A binder for this site on the putative CIAO1-like cytosolic iron-sulfur protein assembly protein of Smittium culicis faces a mixed chemical problem. Nonpolar side chains lie beside loops rich in acidic, basic and other polar groups. An antibody must cover the former without stripping the latter of water and leaving them unpaired.

Target sequence: MCKLTEIQVLTGHEGQVWKVRWNPAGDRLLSCSGDKSIRLWAPLNPSILKQIHSPPSRKDSGWTCLFNLDNAHKRAVRHVCFEPTSGQVFASASFDGTCAIWDQNYSKGS

Starting antibody Fv: VH: QVQLQESGPGLVAPSQSLSITCTVSGFSLTEYNVNWVRQPPGKGLEWLGMILYDGYPGYNSALKSRLSISKDNSKSQVFLKMNSLHTDDTARYYCARSEYLSMDYWGQGTTLTVSS VL: DIVLTQSPASLSASVGETVTITCRASGNIEKYLAWYQQKQGKSPQLLVYYADRLEDGVPSRFSGSGSGTQYSLKINSLQPDDFGSYYCQHELSLPLTFGGGTKLEIK

This is the structural model for those sequences.
């Protein structure tokens, strides 16, 4: 019970990963990086969320990058967070002196 | 048992919009993802986009301003819409199921011709 | 976006020969690569996923291999039914992309 198991390593960022954040539902992960990008990660199969303590097989699959907002900011992205209720919108903060608000633009459940 | 079938208009004029429906059977749209892939005559395969089991759509980077993918889980239907058609959009359009990102079952495809 | 470059673009071979088709990715795709066969006038069919795993029902004379940016599909002892086009597709992340294809013709 107290033993930690690494389930998956999410690769693709080309700089330091400064922050990761779960959405409220726990089915999305945001990451931000010194490479000026934001990545959204999700499981591609509903059964993955039921068996998070087991290493994923390729057929039952792990977390996958759904998008990469490369050049989301002009400098390193130091923070991301989801809107705390629905998680439909997220914010980012960067060394470029700006915050940005991003809308995912889709309807869950269809 | 698993089947996908595309249904579309066949012939469309330039600048108009395309709507294609993929009707599926033998599996649930809440458990599998569906992809759209096209193939111009005599040419290779081009991925257009997909819709995940939970409704998240992903798109081809070059085409995303013109594409919309949606579904109706209760009707077992997936929809592809494409605006501002060009003659270069003439192709056979496929829908294909994936458990992850490899496409294990394909429809027969439907031909779209964009011509005056 | 990951660009996949297939070679050769076309290939002629005789029944019974062994052929190899290659797919090169513009970045490390970590074995997340699928291969498809498309016979003339038909829909594509999945042959291989995760670089080297055969889809159910695919004959064992097909085999995939590779890692990093270099991947191959090998067809041992070609049969008449193996002629057609072959495509690679990466499975690393969205957006997905296909290679340009390889046409395998009977000599």
């Amino acid at each position: 019970m107290c033993k930690l198991t690494e389930i998956q390593v999410l690769t693709g960022h080309e700089g330091q990963v400064w922050k990761v954040r779960w959405n409220p539902a726990g089915d999305r992960l945001l990451s931000c990086s010194g490479d000026k990008s934001i990545r959204l990660w999700a499981p591609l199969n509903p059964s993955i969320l039921k068996q998070i303590h087991s290493p994923p097989s390729r057929k039952d699959s792990g977390w996958t990058c759904l998008f990469n907002l490369d050049n989301a900011h002009k400098r390193a992205v130091r923070h991301v967070c989801f809107e705390p209720t629905s998680g439909q919108v997220f914010a980012s903060a960067s060394f470029d002196g700006t915050c940005a608000i991003w809308d995912q633009n889709y309807s869950k459940g269809s | 048992q698993v089947q996908l079938q595309e249904s579309g208009p066949g012939l469309v004029a330039p600048s108009q919009s395309l709507s294609i429906t993929c009707t599926v059977s033998g599996f649930s749209l809440t458990e599998y993802n569906v992809n759209w892939v096209r193939q111009p005559p005599g040419k290779g395969l081009e991925w257009l986009g997909m819709i995940l089991y939970d409704g998240y759509p992903g798109y081809n980077s070059a085409l995303k301003s013109r594409l919309s993918i949606s579904k109706d889980n209760s009707k077992s239907q997936v929809f592809l819409k494409m605006n501002s058609l060009h003659t270069d959009d003439t192709a056979r359009y496929y829908c294909a199921r994936s458990e992850y990102l490899s496409m294990d079952y394909w429809g027969q495809g439907t031909t779209l011709t964009v011509s005056s | 976006d990951i660009v996949l470059t297939q070679s050769p673009a076309s290939l002629s071979a005789s029944v019974g020969e062994t052929v190899t088709i290659t797919c090169r990715a513009s970045g490390n795709i970590e074995k997340y690569l699928a291969w498809y066969q498309q016979k003339q006038g038909k829909s594509p069919q999945l042959l291989v996923y995760y670089a080297d795993r055969l889809e159910d029902g695919v004959p064992s004379r097909f085999s995939g291999s590779g890692s990093g940016t270099q991947y191959s599909l090998k067809i041992n002892s070609l049969q008449p039914d193996d002629f057609g086009s072959y495509y690679c597709q990466h499975e690393l992340s969205l957006p997905l992309t296909f290679g340009g294809g390889t046409k395998l013709e009977i000599k």

All structures and outcomes here were computed rather than measured, so every statement about binding is a prediction drawn from a modelled interface. Numbering runs sequentially along each chain. Antibody residues are marked VH or VL, and unmarked residues belong to the target. Each variant was made from, and compared with, the working design, meaning the best design up to that point.

## VH Y100→N

The edit VH Y100→N, in CDR-H3, left predicted affinity about the same. The tyrosine had rested against the target loop residues R58, D60 and S61. Asparagine instead touched L44 and K59 and formed a hydrogen bond with N45, while VL Y32 gained contact with S61. However, VH E99 lost its own bond to N45, so the gains may simply have offset the losses. The starting sequence remained the working design.

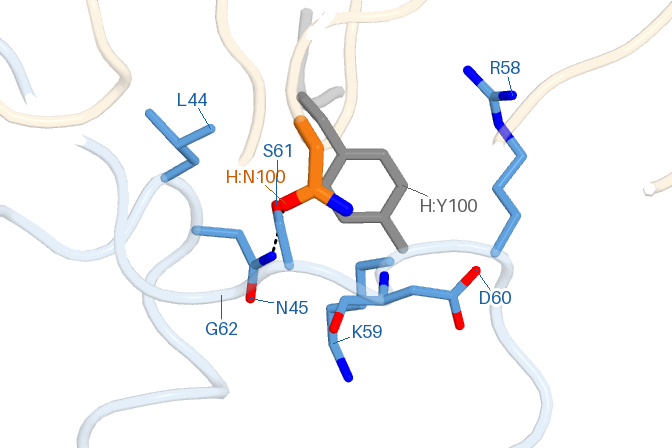
VH Y100→N, with the old side chain in gray, the new one in orange, and target residues including L44, N45 and R58 to G62 in blue. The close-ups each come from a single predicted structure, whose polar contacts are dashed; only those that persist from model to model count as bonds in the text.

## VL Y49→D

With the framework edit VL Y49→D, the modelled interface was neither better nor worse. The tyrosine had lain against K59, and aspartate formed a salt bridge with that lysine. Charged groups must give up some water to pair, which may explain why the bridge was worth no more than the ring contact. The tyrosine stayed.

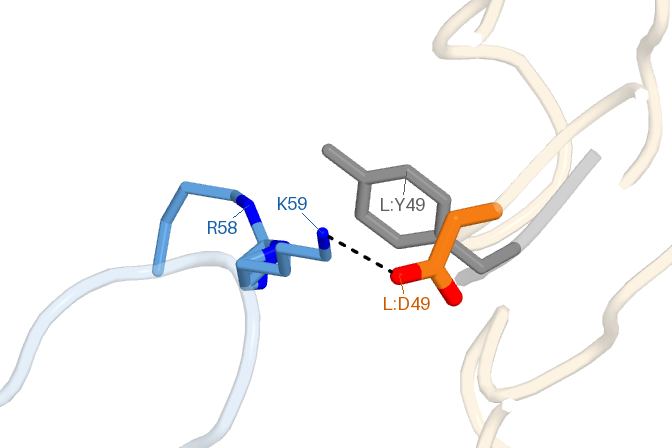
VL Y49→D beside target residues R58 and K59.

## VH Y53→M

Predicted affinity decreased with VH Y53→M, in CDR-H2. Tyrosine had covered L44, N45 and P46 and made a hydrogen bond to the backbone of P43. Methionine reached only N45 and P46, and the bond from VH N33 to the L44 backbone also disappeared. A flexible chain probably supported this stretch less well than a flat ring. The edit was discarded.

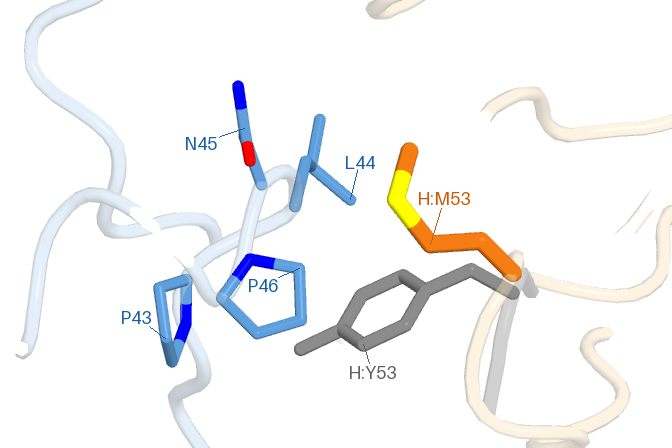
VH Y53→M with target residues P43, L44, N45 and P46.

## VL L92→K

The edit VL L92→K, in CDR-L3, increased predicted affinity. Leucine had only grazed T64, whereas lysine formed a hydrogen bond with T11 in a target loop. Elsewhere, VH Y100 gained contact with I48, and VL R53 with K59. A long side chain with a polar tip seems to have put an underused position to work, although the more distant adjustments may also have contributed. This variant became the working design.

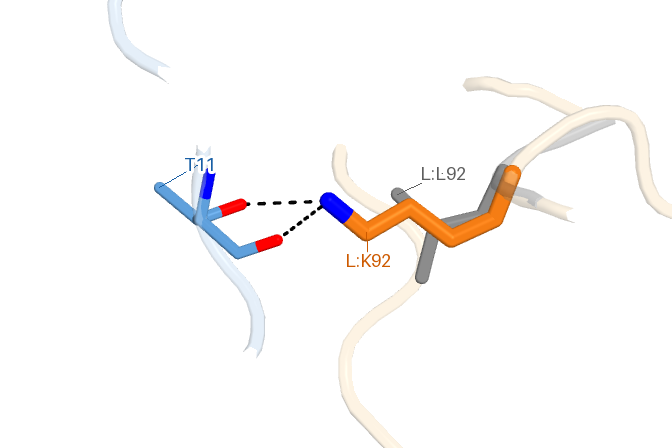
VL L92→K near target residue T11.

## VH T30→Y

In CDR-H1, VH T30→Y made no appreciable difference to predicted affinity. Both threonine and tyrosine merely brushed P46, so the larger side chain found little new surface to cover. The contact between VL R53 and K59 was lost without evident cost. The edit was not kept.

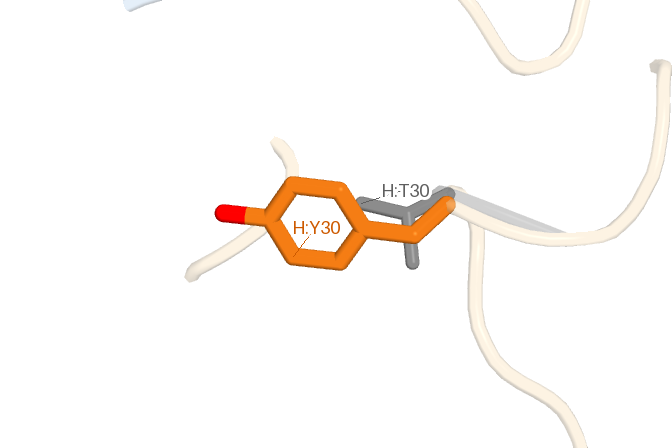
VH T30→Y, with no target residue close enough to be drawn.

## VH E31→K

The modelled interface held steady after the charge reversal VH E31→K, also in CDR-H1. Glutamate had made glancing contact with N45 and P46, and lysine did so only with P46. The contacts of VH Y100 with I48 and VL R53 with K59 disappeared, but so did a close approach between two acids, VL E91 and the target's D60. These effects may have been small or may have cancelled. The working design kept its glutamate.

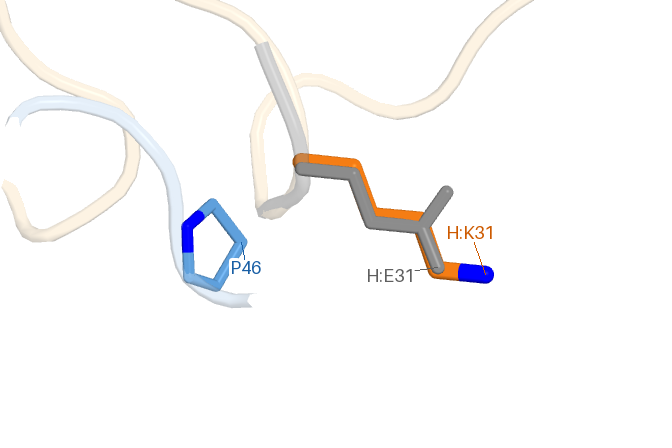
VH E31→K near target residue P46.

## VL R53→S

Predicted affinity was higher with VL R53→S, in CDR-L2. Arginine had lain against K59, while serine scarcely reached it. No new contact appeared to explain the gain. One plausible reading is that removing a bulky positive side chain from beside a target lysine eased repulsion or crowding. The edit joined VL K92 in the working design.

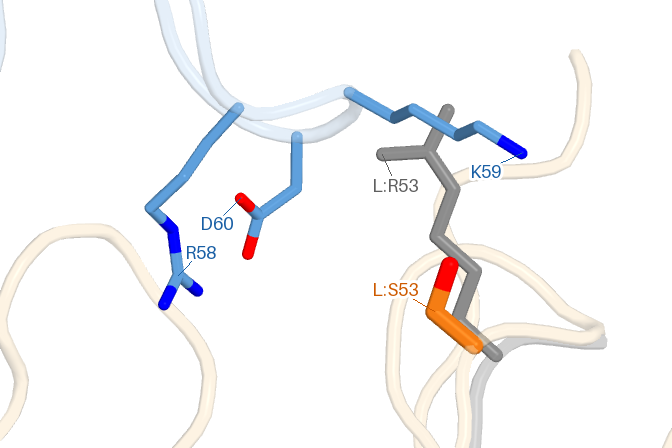
VL R53→S beside target residues R58, K59 and D60.

## VL L94→F

The modelled interface deteriorated with VL L94→F, in CDR-L3. Both residues made a backbone-to-backbone hydrogen bond with C65 and sat against L66 on a target strand. The differences lay elsewhere: VH L52 lost contact with L44, and the backbone of VH E31 gained a bond to N45. The local contacts did not explain the result, though the larger ring may have disturbed the fit of neighbouring loops. Leucine was retained.

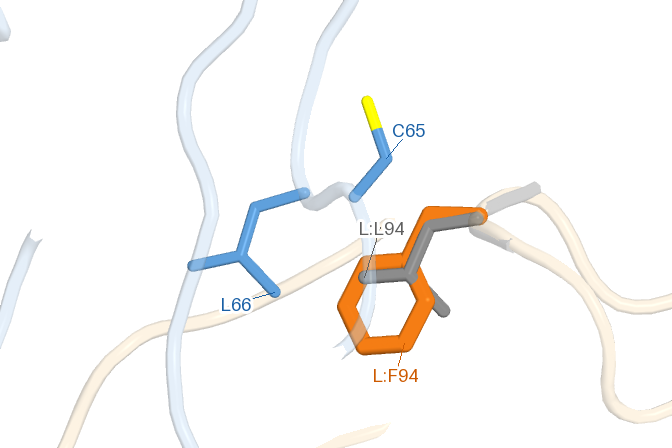
VL L94→F with target residues C65 and L66.

## VH Y53→F

The edit VH Y53→F left predicted affinity essentially unchanged. In the model of this working design, tyrosine touched L44, N45 and P46 but made no hydrogen bond to P43. Phenylalanine preserved the same contacts. Together with the methionine variant, this suggested that the ring mattered more than its hydroxyl group. The edit was not carried forward.

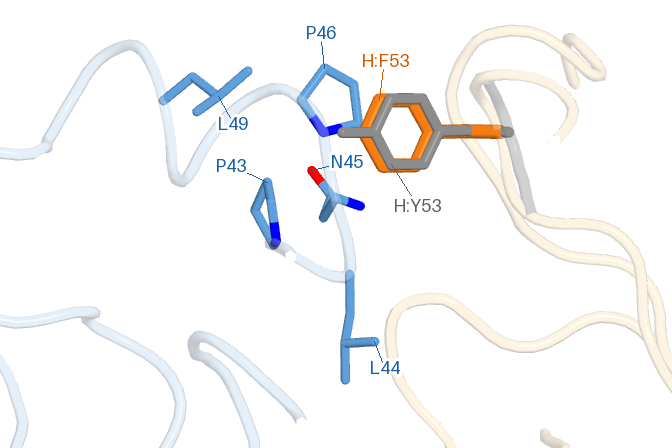
VH Y53→F with target residues P43 to P46 and L49.

## VH Y100→E

Predicted affinity was lower with VH Y100→E. Tyrosine had contacted L44, N45, R58, D60 and S61. Glutamate gave up R58, reached I48, and formed hydrogen bonds with N45 and S61, but it also placed a negative charge close to D60. At the same time, VL Y32, VL Y49 and VL Y50 all lost contact with that aspartate. Repulsion and the loss of these ring contacts probably outweighed the new bonds, and the edit was dropped.

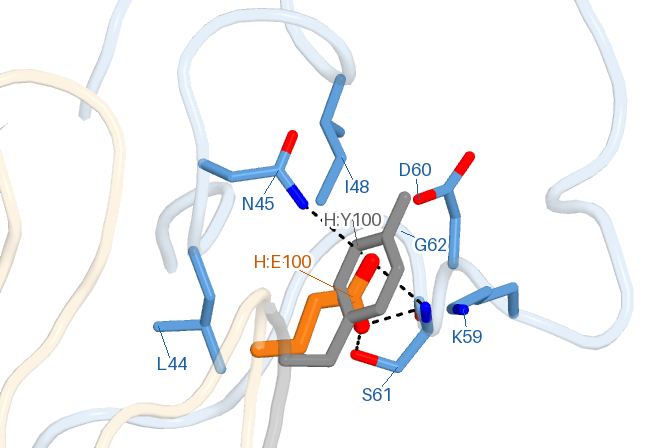
VH Y100→E among target residues including L44, N45, I48, D60 and S61.

## VH Y59→S

After VH Y59→S, in CDR-H2, predicted affinity stayed about level. Neither side chain made a persistent contact with the target, so removing the ring presumably took little from the interface. The working design was unchanged.

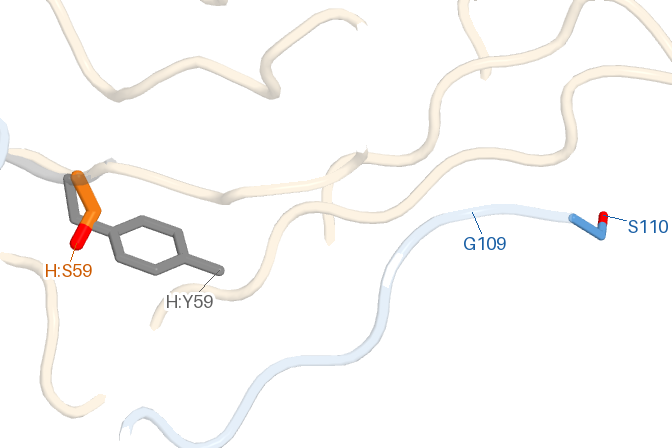
VH Y59→S with target residues G109 and S110.

## VH Y100→N with VL K92 and VL S53

Made in the current working design, VH Y100→N improved the modelled interface. Asparagine gave up the tyrosine's contact with R58, stayed against L44, D60 and S61, and formed hydrogen bonds with both N45 and D60. The backbone of VL K92 also gained a bond to T64, while VH L52 lost contact with L44. A neutral amide can donate a hydrogen bond to an aspartate that glutamate would repel, which probably explains why the two fared differently.

In the starting design, the same edit had made no bond to D60 and brought no gain. The intervening VL edits may have changed how this target loop was seated, although their separate roles were not tested. VH N100 was carried forward.

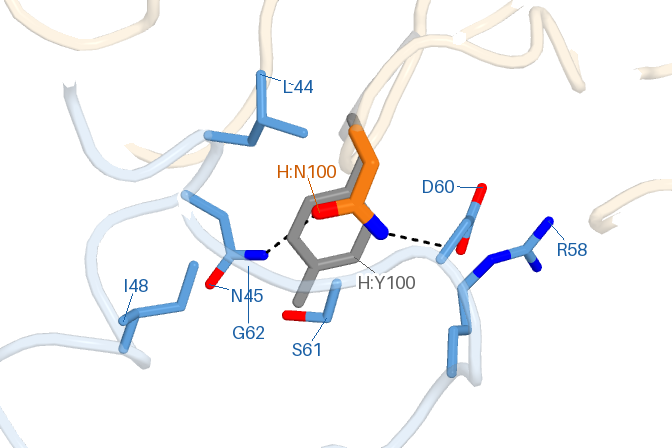
VH Y100→N among target residues including L44, N45, R58, D60 and S61.

## VL Y50→N

The CDR-L2 edit VL Y50→N decreased predicted affinity. The ring had lain across K59 and D60, and asparagine replaced those contacts with a hydrogen bond to the R58 backbone. VH L52 regained L44 and VH N100 bonded to the K59 backbone. However, VH S102 lost its bonds to R58 and D60, VH Y53 lost its bond to P43, and the acidic VH E99 came close to D60. The ring may have held this charged loop in register with CDR-H3. It stayed in the working design.

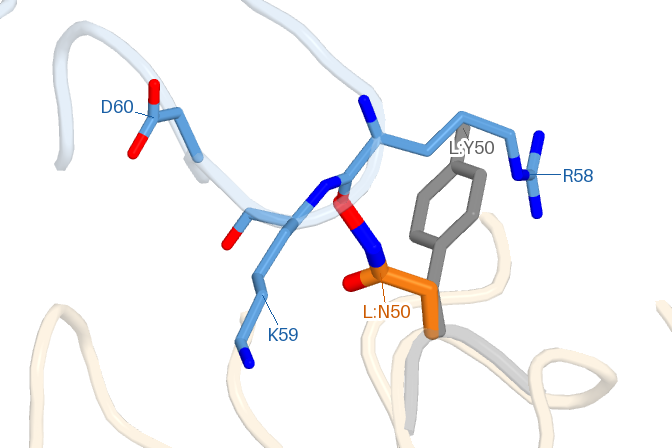
VL Y50→N beside target residues R58, K59 and D60.

## VL Y50→R

With VL Y50→R, the modelled interface deteriorated. In place of the tyrosine's contacts with K59 and D60, arginine only skimmed R58 and D60, and the antibody shifted on the target. New contacts formed from VH L52 to L44 and from VH N100 and VL Y49 to K59. Yet VH N100 lost its bond to N45, and VH S102 again lost its bonds to R58 and D60. Two quite different replacements had disrupted the same bonds, strengthening the inference that the ring organized this region. The edit was discarded.

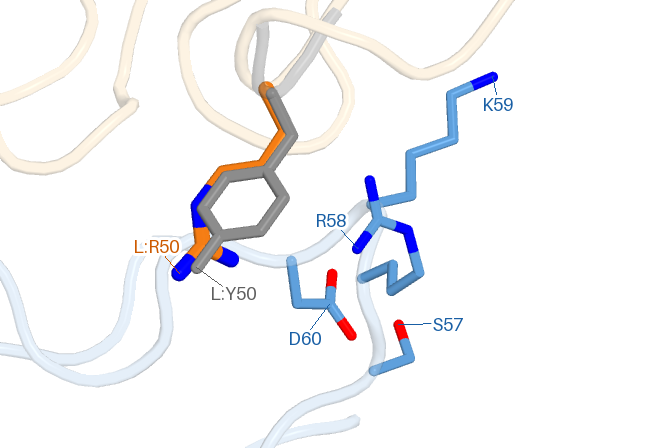
VL Y50→R with target residues S57 to D60.

## VH Y53→F with VH N100

Predicted affinity was about the same with VH Y53→F in this background. Here the tyrosine did make a hydrogen bond to the P43 backbone. Phenylalanine lost it while still covering L44, N45 and P46, which was more direct evidence that the bond added little. The tyrosine was left in place.

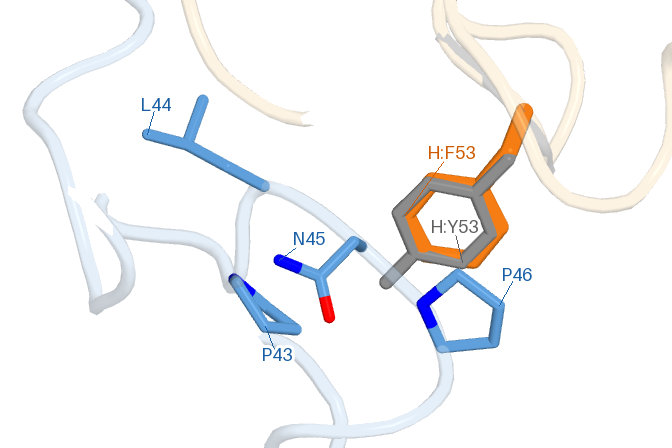
VH Y53→F beside target residues P43, L44, N45 and P46.

## The final design and what the target favors

The best design combined VL L92→K, VL R53→S and VH Y100→N. Its predicted affinity was far higher than that of the starting design, and its interface was modelled with confidence.

Final sequence: VH: QVQLQESGPGLVAPSQSLSITCTVSGFSLTEYNVNWVRQPPGKGLEWLGMILYDGYPGYNSALKSRLSISKDNSKSQVFLKMNSLHTDDTARYYCARSENLSMDYWGQGTTLTVSS VL: DIVLTQSPASLSASVGETVTITCRASGNIEKYLAWYQQKQGKSPQLLVYYADSLEDGVPSRFSGSGSGTQYSLKINSLQPDDFGSYYCQHEKSLPLTFGGGTKLEIK

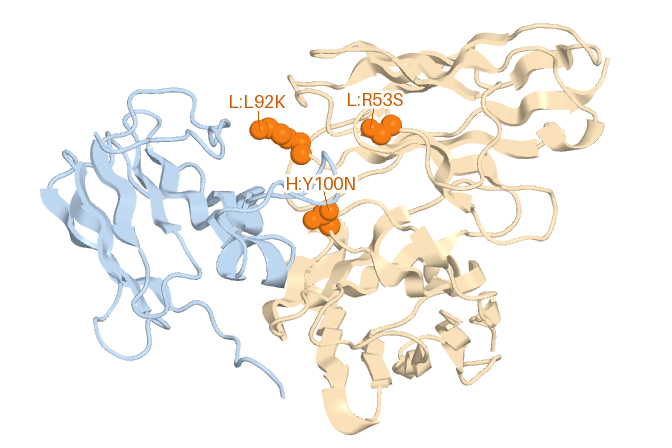
The whole final complex, with the target in pale blue, the antibody in pale orange, and the side chains that differ from the start as orange spheres.

Along the target's L44 to P46, the predictions favor an aromatic ring at VH 53, either tyrosine or phenylalanine, over methionine. At the strand bearing C65 and L66, they favor leucine over the bulkier phenylalanine at VL 94, with a long hydrogen bond donor such as lysine at VL 92 to reach T11. The salt bridge from VH D54 to R28 and the contacts of VH Y56 with L66 and Y106 appeared in both the starting and final models, but their worth was not tested.

At the charged loop from R58 to S61, the predictions favor tyrosine at VL 50, a small neutral residue such as serine at VL 53 and, with the VL edits in place, asparagine at VH 100 to link N45 and D60. They argue against an acid at VH 100 beside D60, an arginine at VL 53 beside K59, and trading the VL 50 ring for a polar or charged side chain. Edits at the fringe positions VH 30, VH 31 and VH 59 offered no predicted gain.